Biochemist: The target is a DUF5370 family protein from Bacillaceae, or possibly one domain of it.

Target sequence: MGAIEQGGYRFEPEYSVLLQKGGLHVYKHGEFLEEIEFTFEGNSPNPEQLEQLVNSYLENHSHDDESFGQ

The binder is a 93-residue minibinder with this starting sequence: PPPPYAFFLMKYKIIDIIAKIARNLRNGKDEAAAELLEELEKVLSEFSPETIRAMLEEIEREAREREEREEDEEEREFLRYFLEVIEYILAAA

What is the site like?

Structural biologist: It is mostly strand, mixing acidic, polar and aromatic residues around Lys21, with Leu18 and Leu19 in a loop. All structures and binding effects here are predicted by computation, not measured.

Biochemist: The starting binder has no reliable pose, so its contacts are unknown. What about asparagine in place of its Leu9, serine for Tyr12 and tyrosine for Arg66?

Structural biologist: Predicted affinity decreases. There is still no credible pose to explain why.

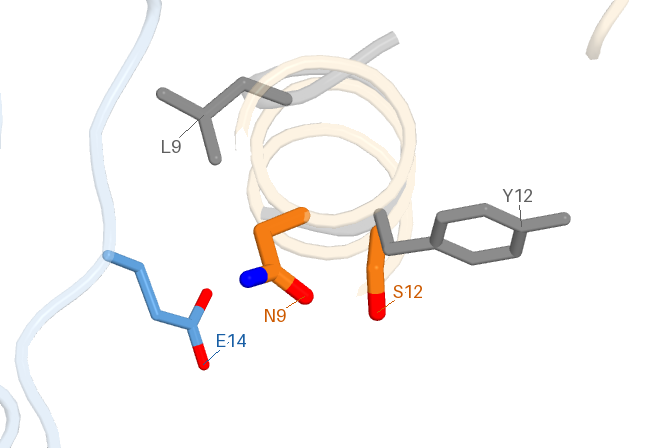
Binder substitutions Tyr12 to serine and Leu9 to asparagine near target Glu14, with the old binder laid onto the new pose, old side chains gray, new ones orange and target residues blue. Here and below, any dashes link polar atoms that lie close in one sampled model; the text goes by what most predictions agree on, which may be fewer bonds.

Biochemist: And methionine in place of Phe78, glutamine for Leu79 and tryptophan for Phe82, all in the binder's fourth helix?

Structural biologist: The calculation disfavors them. The pose stays uncertain, and the starting sequence remains the working design.

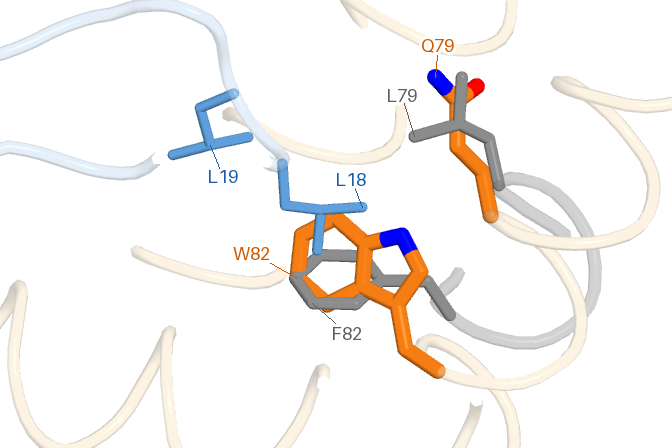
Binder Phe82 to tryptophan and Leu79 to glutamine, with target Leu18 and Leu19.

Biochemist: In its first helix, what about lysine in place of Tyr5 and threonine for Ala19?

Structural biologist: Predicted affinity increases, and this becomes the working design. A credible pose appears, with Lys5 against target Phe32 and Thr19 grazing target Leu18. Lysine may suit these acidic surroundings, though neither substitution is tested alone.

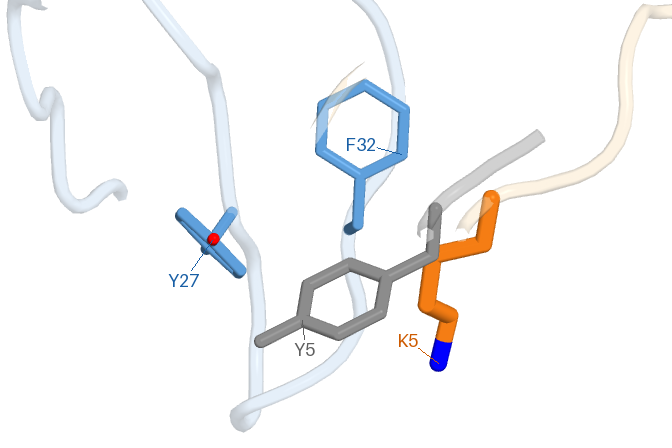
Binder Tyr5 to lysine, with target Tyr27 and Phe32.

Biochemist: Binder Leu9 now brushes target Glu14, His25, Tyr27 and Phe32, and Glu75 grazes Leu18. Binder Tyr12 lies against Glu14, Tyr15, Ser16, Lys21 and Gly22, hydrogen-bonding to the Gly22 backbone. What about methionine in place of Leu9, histidine for Tyr12 and serine for Glu75?

Structural biologist: They are expected to reduce affinity sharply. No dependable pose remains. Histidine's smaller, more polar ring may cover tyrosine's patch poorly.

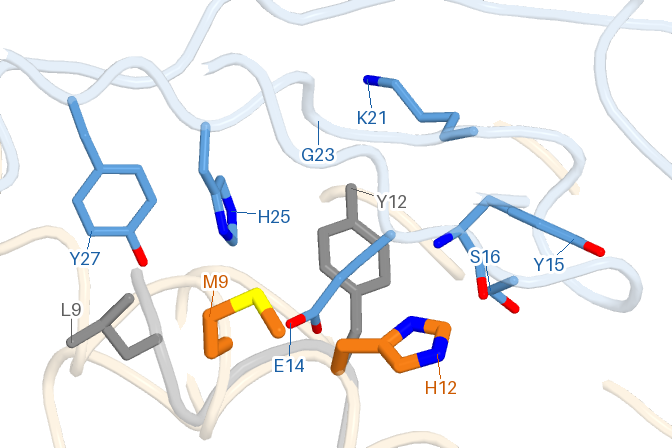
Binder Tyr12 to histidine and Leu9 to methionine, laid onto the earlier pose, with target residues including Glu14, Lys21 and His25.

Biochemist: Binder Lys11 lightly touches target Glu35 and Glu37. Suppose alanine replaces it, with arginine in place of Lys5, on Phe32, and isoleucine for Tyr12.

Structural biologist: Predicted affinity decreases steeply, and the pose becomes unreliable. Isoleucine offers no flat ring and alanine no charge for the glutamates; either could matter.

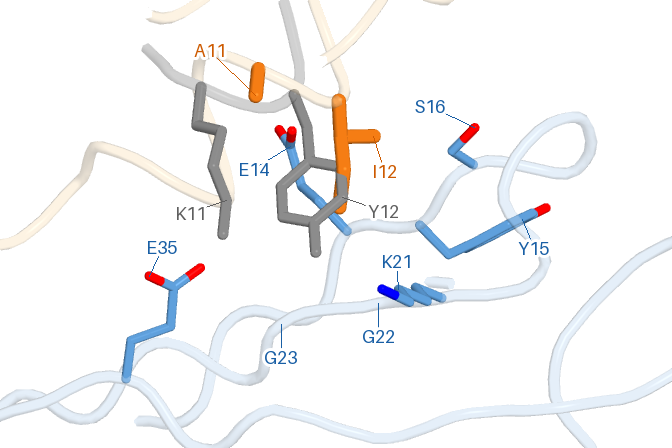
Binder Tyr12 to isoleucine and Lys11 to alanine, with target residues including Tyr15, Gly22 and Glu35.

Biochemist: Binder Phe8 rests on target Phe32 and Glu35 and has a backbone hydrogen bond with His25. What about leucine in its place, proline for Lys11 and threonine for Tyr12?

Structural biologist: The calculation strongly disfavors this design, which has no trustworthy pose. Two rings disappear and proline probably disrupts the helix, so the blame cannot be divided.

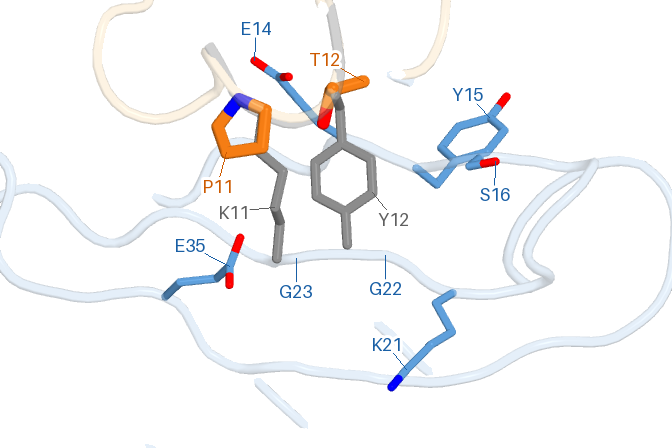
Binder Tyr12 to threonine and Lys11 to proline, laid onto the earlier pose, with target residues including Tyr15, Gly22 and Glu35.

Biochemist: Binder Ala63 just reaches target Leu19, and Leu79 sits against Leu18. What about methionine in place of Ala63 and valine for Leu79?

Structural biologist: The pair is expected to reduce affinity. Met63 meets both leucines, but Val79 only grazes Leu18, and binder Glu62 leaves target Lys21. Binder Glu58 also parts from like-charged target Glu37, evidently without compensating. Valine may be too short, or methionine may crowd the loop.

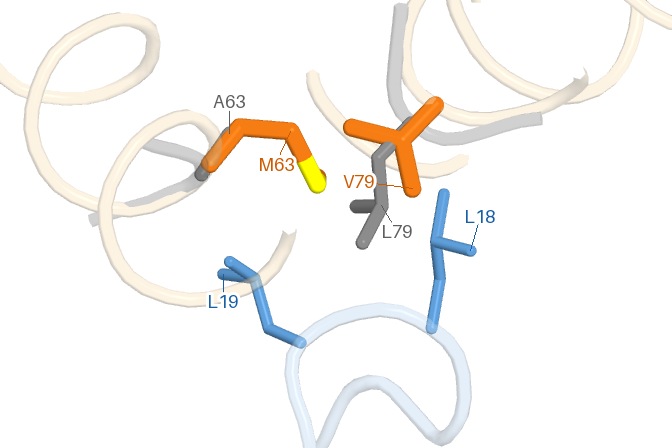
Binder Ala63 to methionine and Leu79 to valine, with target Leu18 and Leu19.

Biochemist: Binder Phe78 also contacts target Leu18, while Lys29 and Ile86 have no lasting target contact. What about valine in place of Phe78, asparagine for Lys29 and threonine for Ile86?

Structural biologist: Predicted affinity increases greatly, making this the working design. Val78 still meets Leu18, the other two stay off the target, and binder Arg66 loses a hydrogen bond to the Leu18 backbone. A smaller side chain might let the loop settle better, but the contacts do not explain the gain.

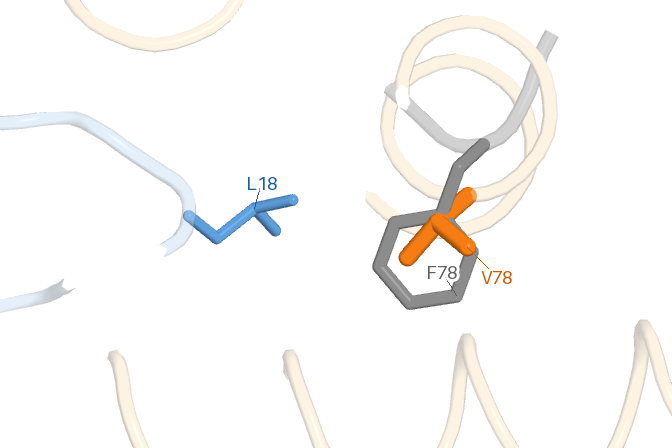
Binder Phe78 to valine, with target Leu18.

Biochemist: Next is tyrosine in place of Phe8, on Phe32 and Glu35, with leucine for Met55, which makes no persistent contact. Methionine also replaces Glu62, which touches target Lys21 but sits near Glu37.

Structural biologist: The calculation favors these, and all three join the working design. Tyr8 keeps phenylalanine's contacts, Leu55 stays off the target, and Met62 lies against Leu19 and Lys21. Trading charge repulsion for nonpolar contact plausibly helps, even though binder Lys11 loses a salt bridge to Glu37 and binder Arg61 nears Lys21.

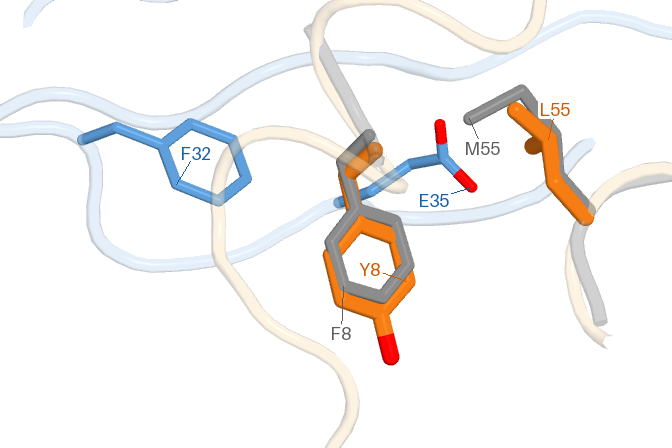
Binder Phe8 to tyrosine and Met55 to leucine, with target Phe32 and Glu35.

Biochemist: Binder Lys11 now pairs with target Glu35, and Arg66 rests on Leu19 and Gln20. What about arginine in place of Lys11, aspartate for Met62 and glutamate for Arg66?

Structural biologist: Predicted affinity decreases. Arg11 bridges to both Glu35 and Glu37, Asp62 pairs with Lys21, and Glu66 keeps arginine's contacts. Position 62 loses Leu19, however, and although binder Phe82 now reaches that leucine, extra salt bridges may be poor payment for methionine's packing.

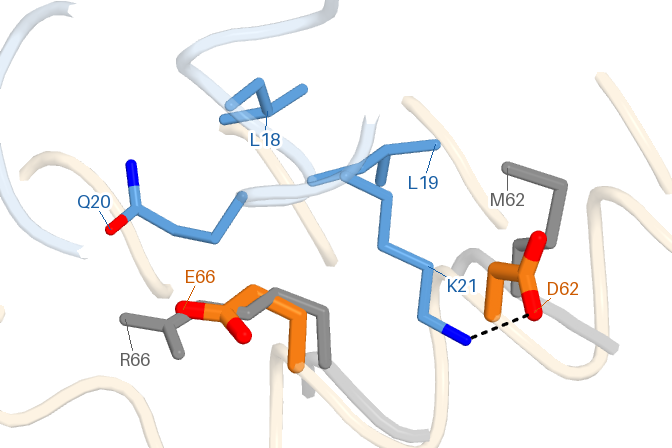
Binder Arg66 to glutamate and Met62 to aspartate, with target Leu18, Leu19, Gln20 and Lys21.

Biochemist: Binder Lys5 now forms a salt bridge with target Glu31. What about proline in its place, phenylalanine for Tyr12, on the Gly22 patch, and alanine for Met62, on Leu19 and Lys21?

Structural biologist: This combination is disfavored by the calculation. Pro5 keeps Phe32 but loses Glu31, Ala62 loses Leu19, and binder Glu65 loses its salt bridge to Lys21; any of these might contribute. Phe12 keeps tyrosine's packing and adds Gly23, without the hydrogen bond.

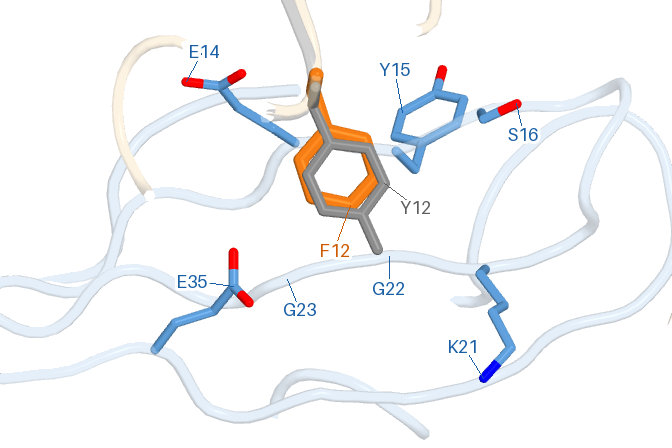
Binder Tyr12 to phenylalanine, with target Glu14 to Ser16, Lys21 to Gly23, and Glu35.

Biochemist: What if phenylalanine in place of Tyr12 comes only with glutamine for Glu41, which is off the interface?

Structural biologist: Predicted affinity is essentially unchanged, so the working design stands. Phe12 covers the same patch plus Gly23, and binder Lys11 regains Glu37. The ring apparently matters more than its hydroxyl.

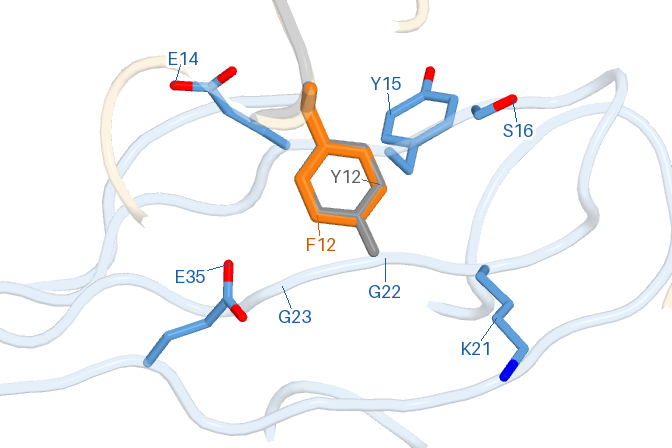
Binder Tyr12 to phenylalanine, with target residues including Tyr15, Gly22 and Gly23.

Biochemist: And the same phenylalanine with leucine in place of Met10, also without a stable target contact?

Structural biologist: No appreciable change in affinity is expected. Phe12 and Lys11 behave as before and Leu10 stays clear, again suggesting that the Gly22 hydrogen bond is dispensable.

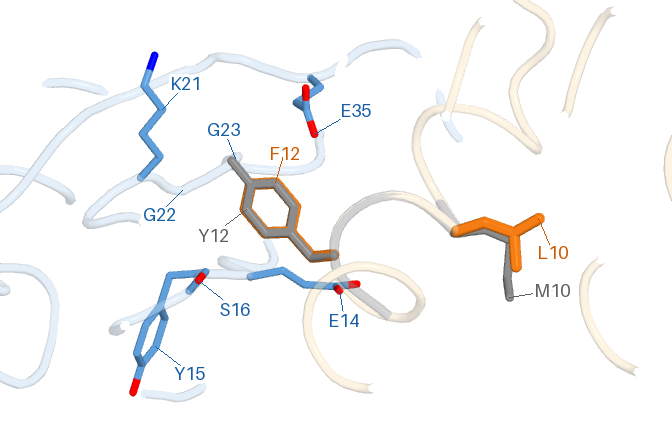
Binder Tyr12 to phenylalanine and Met10 to leucine, with target residues including Glu14, Lys21 and Gly22.

Biochemist: What about tryptophan in place of Tyr12, with threonine for Glu75, which skims target Leu18?

Structural biologist: They are expected to reduce affinity. Trp12 covers the patch plus Gly23 and hydrogen-bonds to Glu35 instead of Gly22, while Thr75 still skims Leu18. Binder Lys11 gains Glu37, but Lys13 loses its salt bridge to Glu14, so the larger ring may disturb its neighbors.

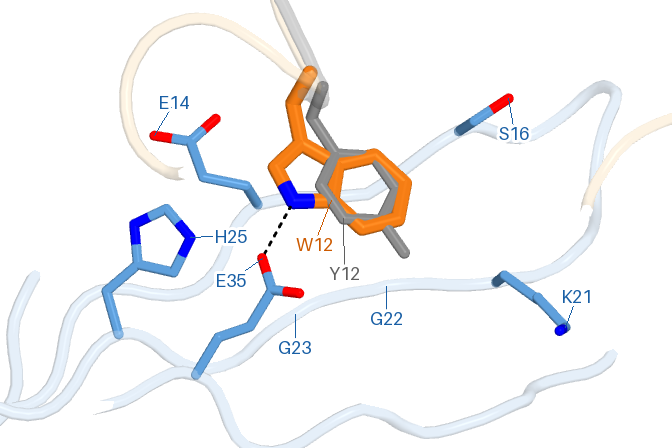
Binder Tyr12 to tryptophan, with target residues including Glu14, Gly22, His25 and Glu35.

Biochemist: Suppose phenylalanine replaces Tyr12, with glutamine in place of Arg66, on Leu19 and Gln20, and lysine for Glu46, outside the interface.

Structural biologist: The calculation is roughly indifferent. Phe12 packs as before, Gln66 keeps both contacts, and binder Arg61 leaves target Lys21 while Glu65 nestles against it. Position 66 seems not to need a positive charge.

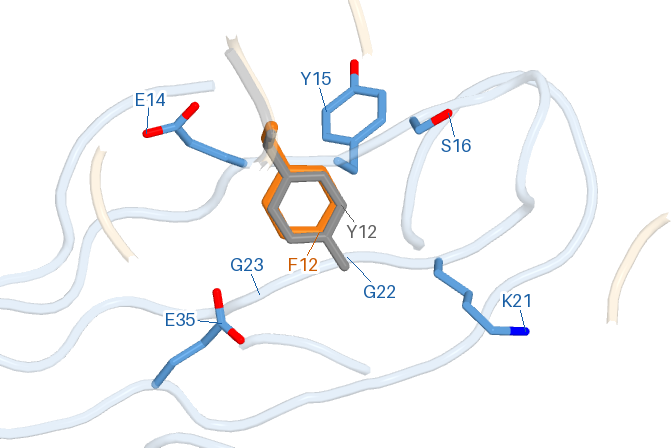
Binder Tyr12 to phenylalanine, with target residues including Ser16, Lys21 and Gly23.

Biochemist: Binder Leu9 now sits against target His25 and Phe32, and Ala63 grazes Leu19. What about phenylalanine in place of Leu9, glutamine for Ala63 and lysine for Arg66?

Structural biologist: Predicted affinity decreases sharply. Phe9 only brushes His25, Gln63 has no lasting contact, Lys66 keeps just Leu19, and binder Tyr12 shifts from Lys21 toward Gly23. Bulkier residues at 9 and 63 may unseat the helices.

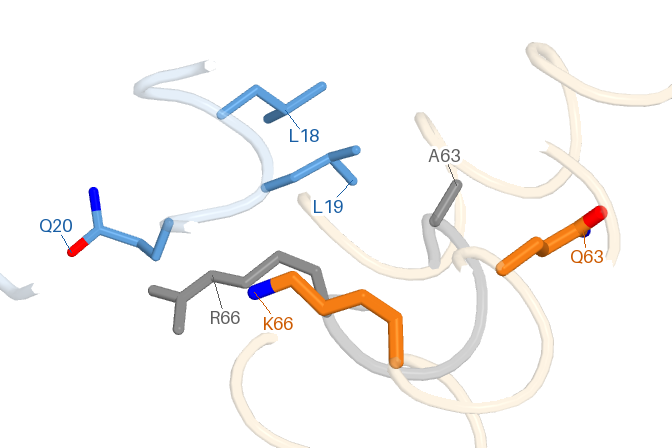
Binder Arg66 to lysine and Ala63 to glutamine, with target Leu18, Leu19 and Gln20.

Biochemist: And glutamine in place of Arg66, with glutamine for Glu39 and lysine for Tyr81, two residues that stay off the target?

Structural biologist: Predicted affinity holds about level. Gln66 again rests on Leu19 and Gln20, apparently standing in for arginine, and Arg61 leaves Lys21 without evident benefit.

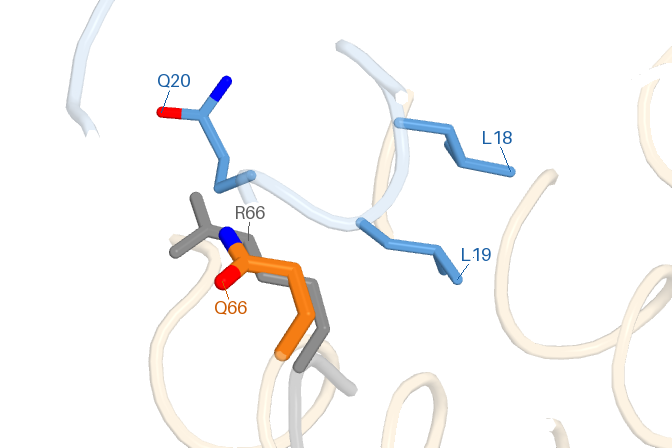
Binder Arg66 to glutamine, with target Leu18, Leu19 and Gln20.

Biochemist: Which design comes out best overall?

Structural biologist: The working design, carrying Lys5, Tyr8, Thr19, Asn29, Leu55, Met62, Val78 and Thr86. Its modelled interface is confident, and its predicted affinity far exceeds that of the start.

Final sequence: PPPPKAFYLMKYKIIDIITKIARNLRNGNDEAAAELLEELEKVLSEFSPETIRALLEEIERMAREREEREEDEEEREVLRYFLEVTEYILAAA

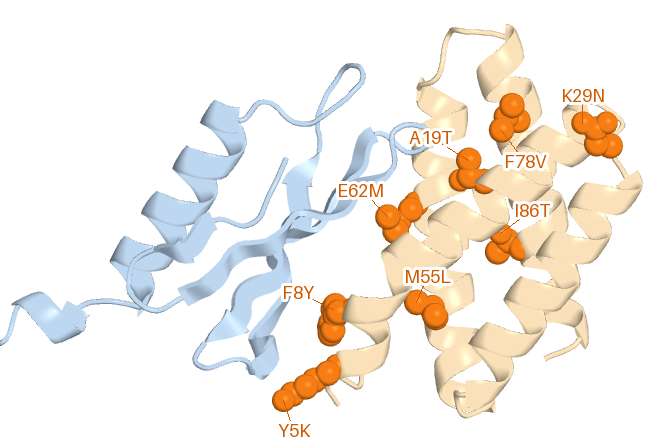
The final complex, target pale blue and binder pale orange, with side chains that differ from the start as orange spheres.

Biochemist: So what does this target want from a binder?

Structural biologist: The predictions favor a first helix with tyrosine or phenylalanine at 12, over target Glu14 to Ser16, Lys21 and Gly22, and with Tyr8 and Leu9 by target His25 and Phe32. Binder lysines 5, 11 and 13 pair with target Glu31, Glu35 and Glu14, and binder Glu65 with Lys21.

At the loop they favor largely nonpolar packing: binder Thr19, Val78, Leu79 and Phe82 on target Leu18, and Ile15 and Met62 on Leu19, with alanine at 63 and arginine or glutamine at 66.

They disfavor designs with smaller residues or tryptophan at 12, prolines replacing the first helix's lysines, bulk at 9 or 63, or short side chains at 62 or 79. Extra salt bridges do not guarantee higher predicted affinity. Since the substitutions come in groups, each single-position preference remains an inference.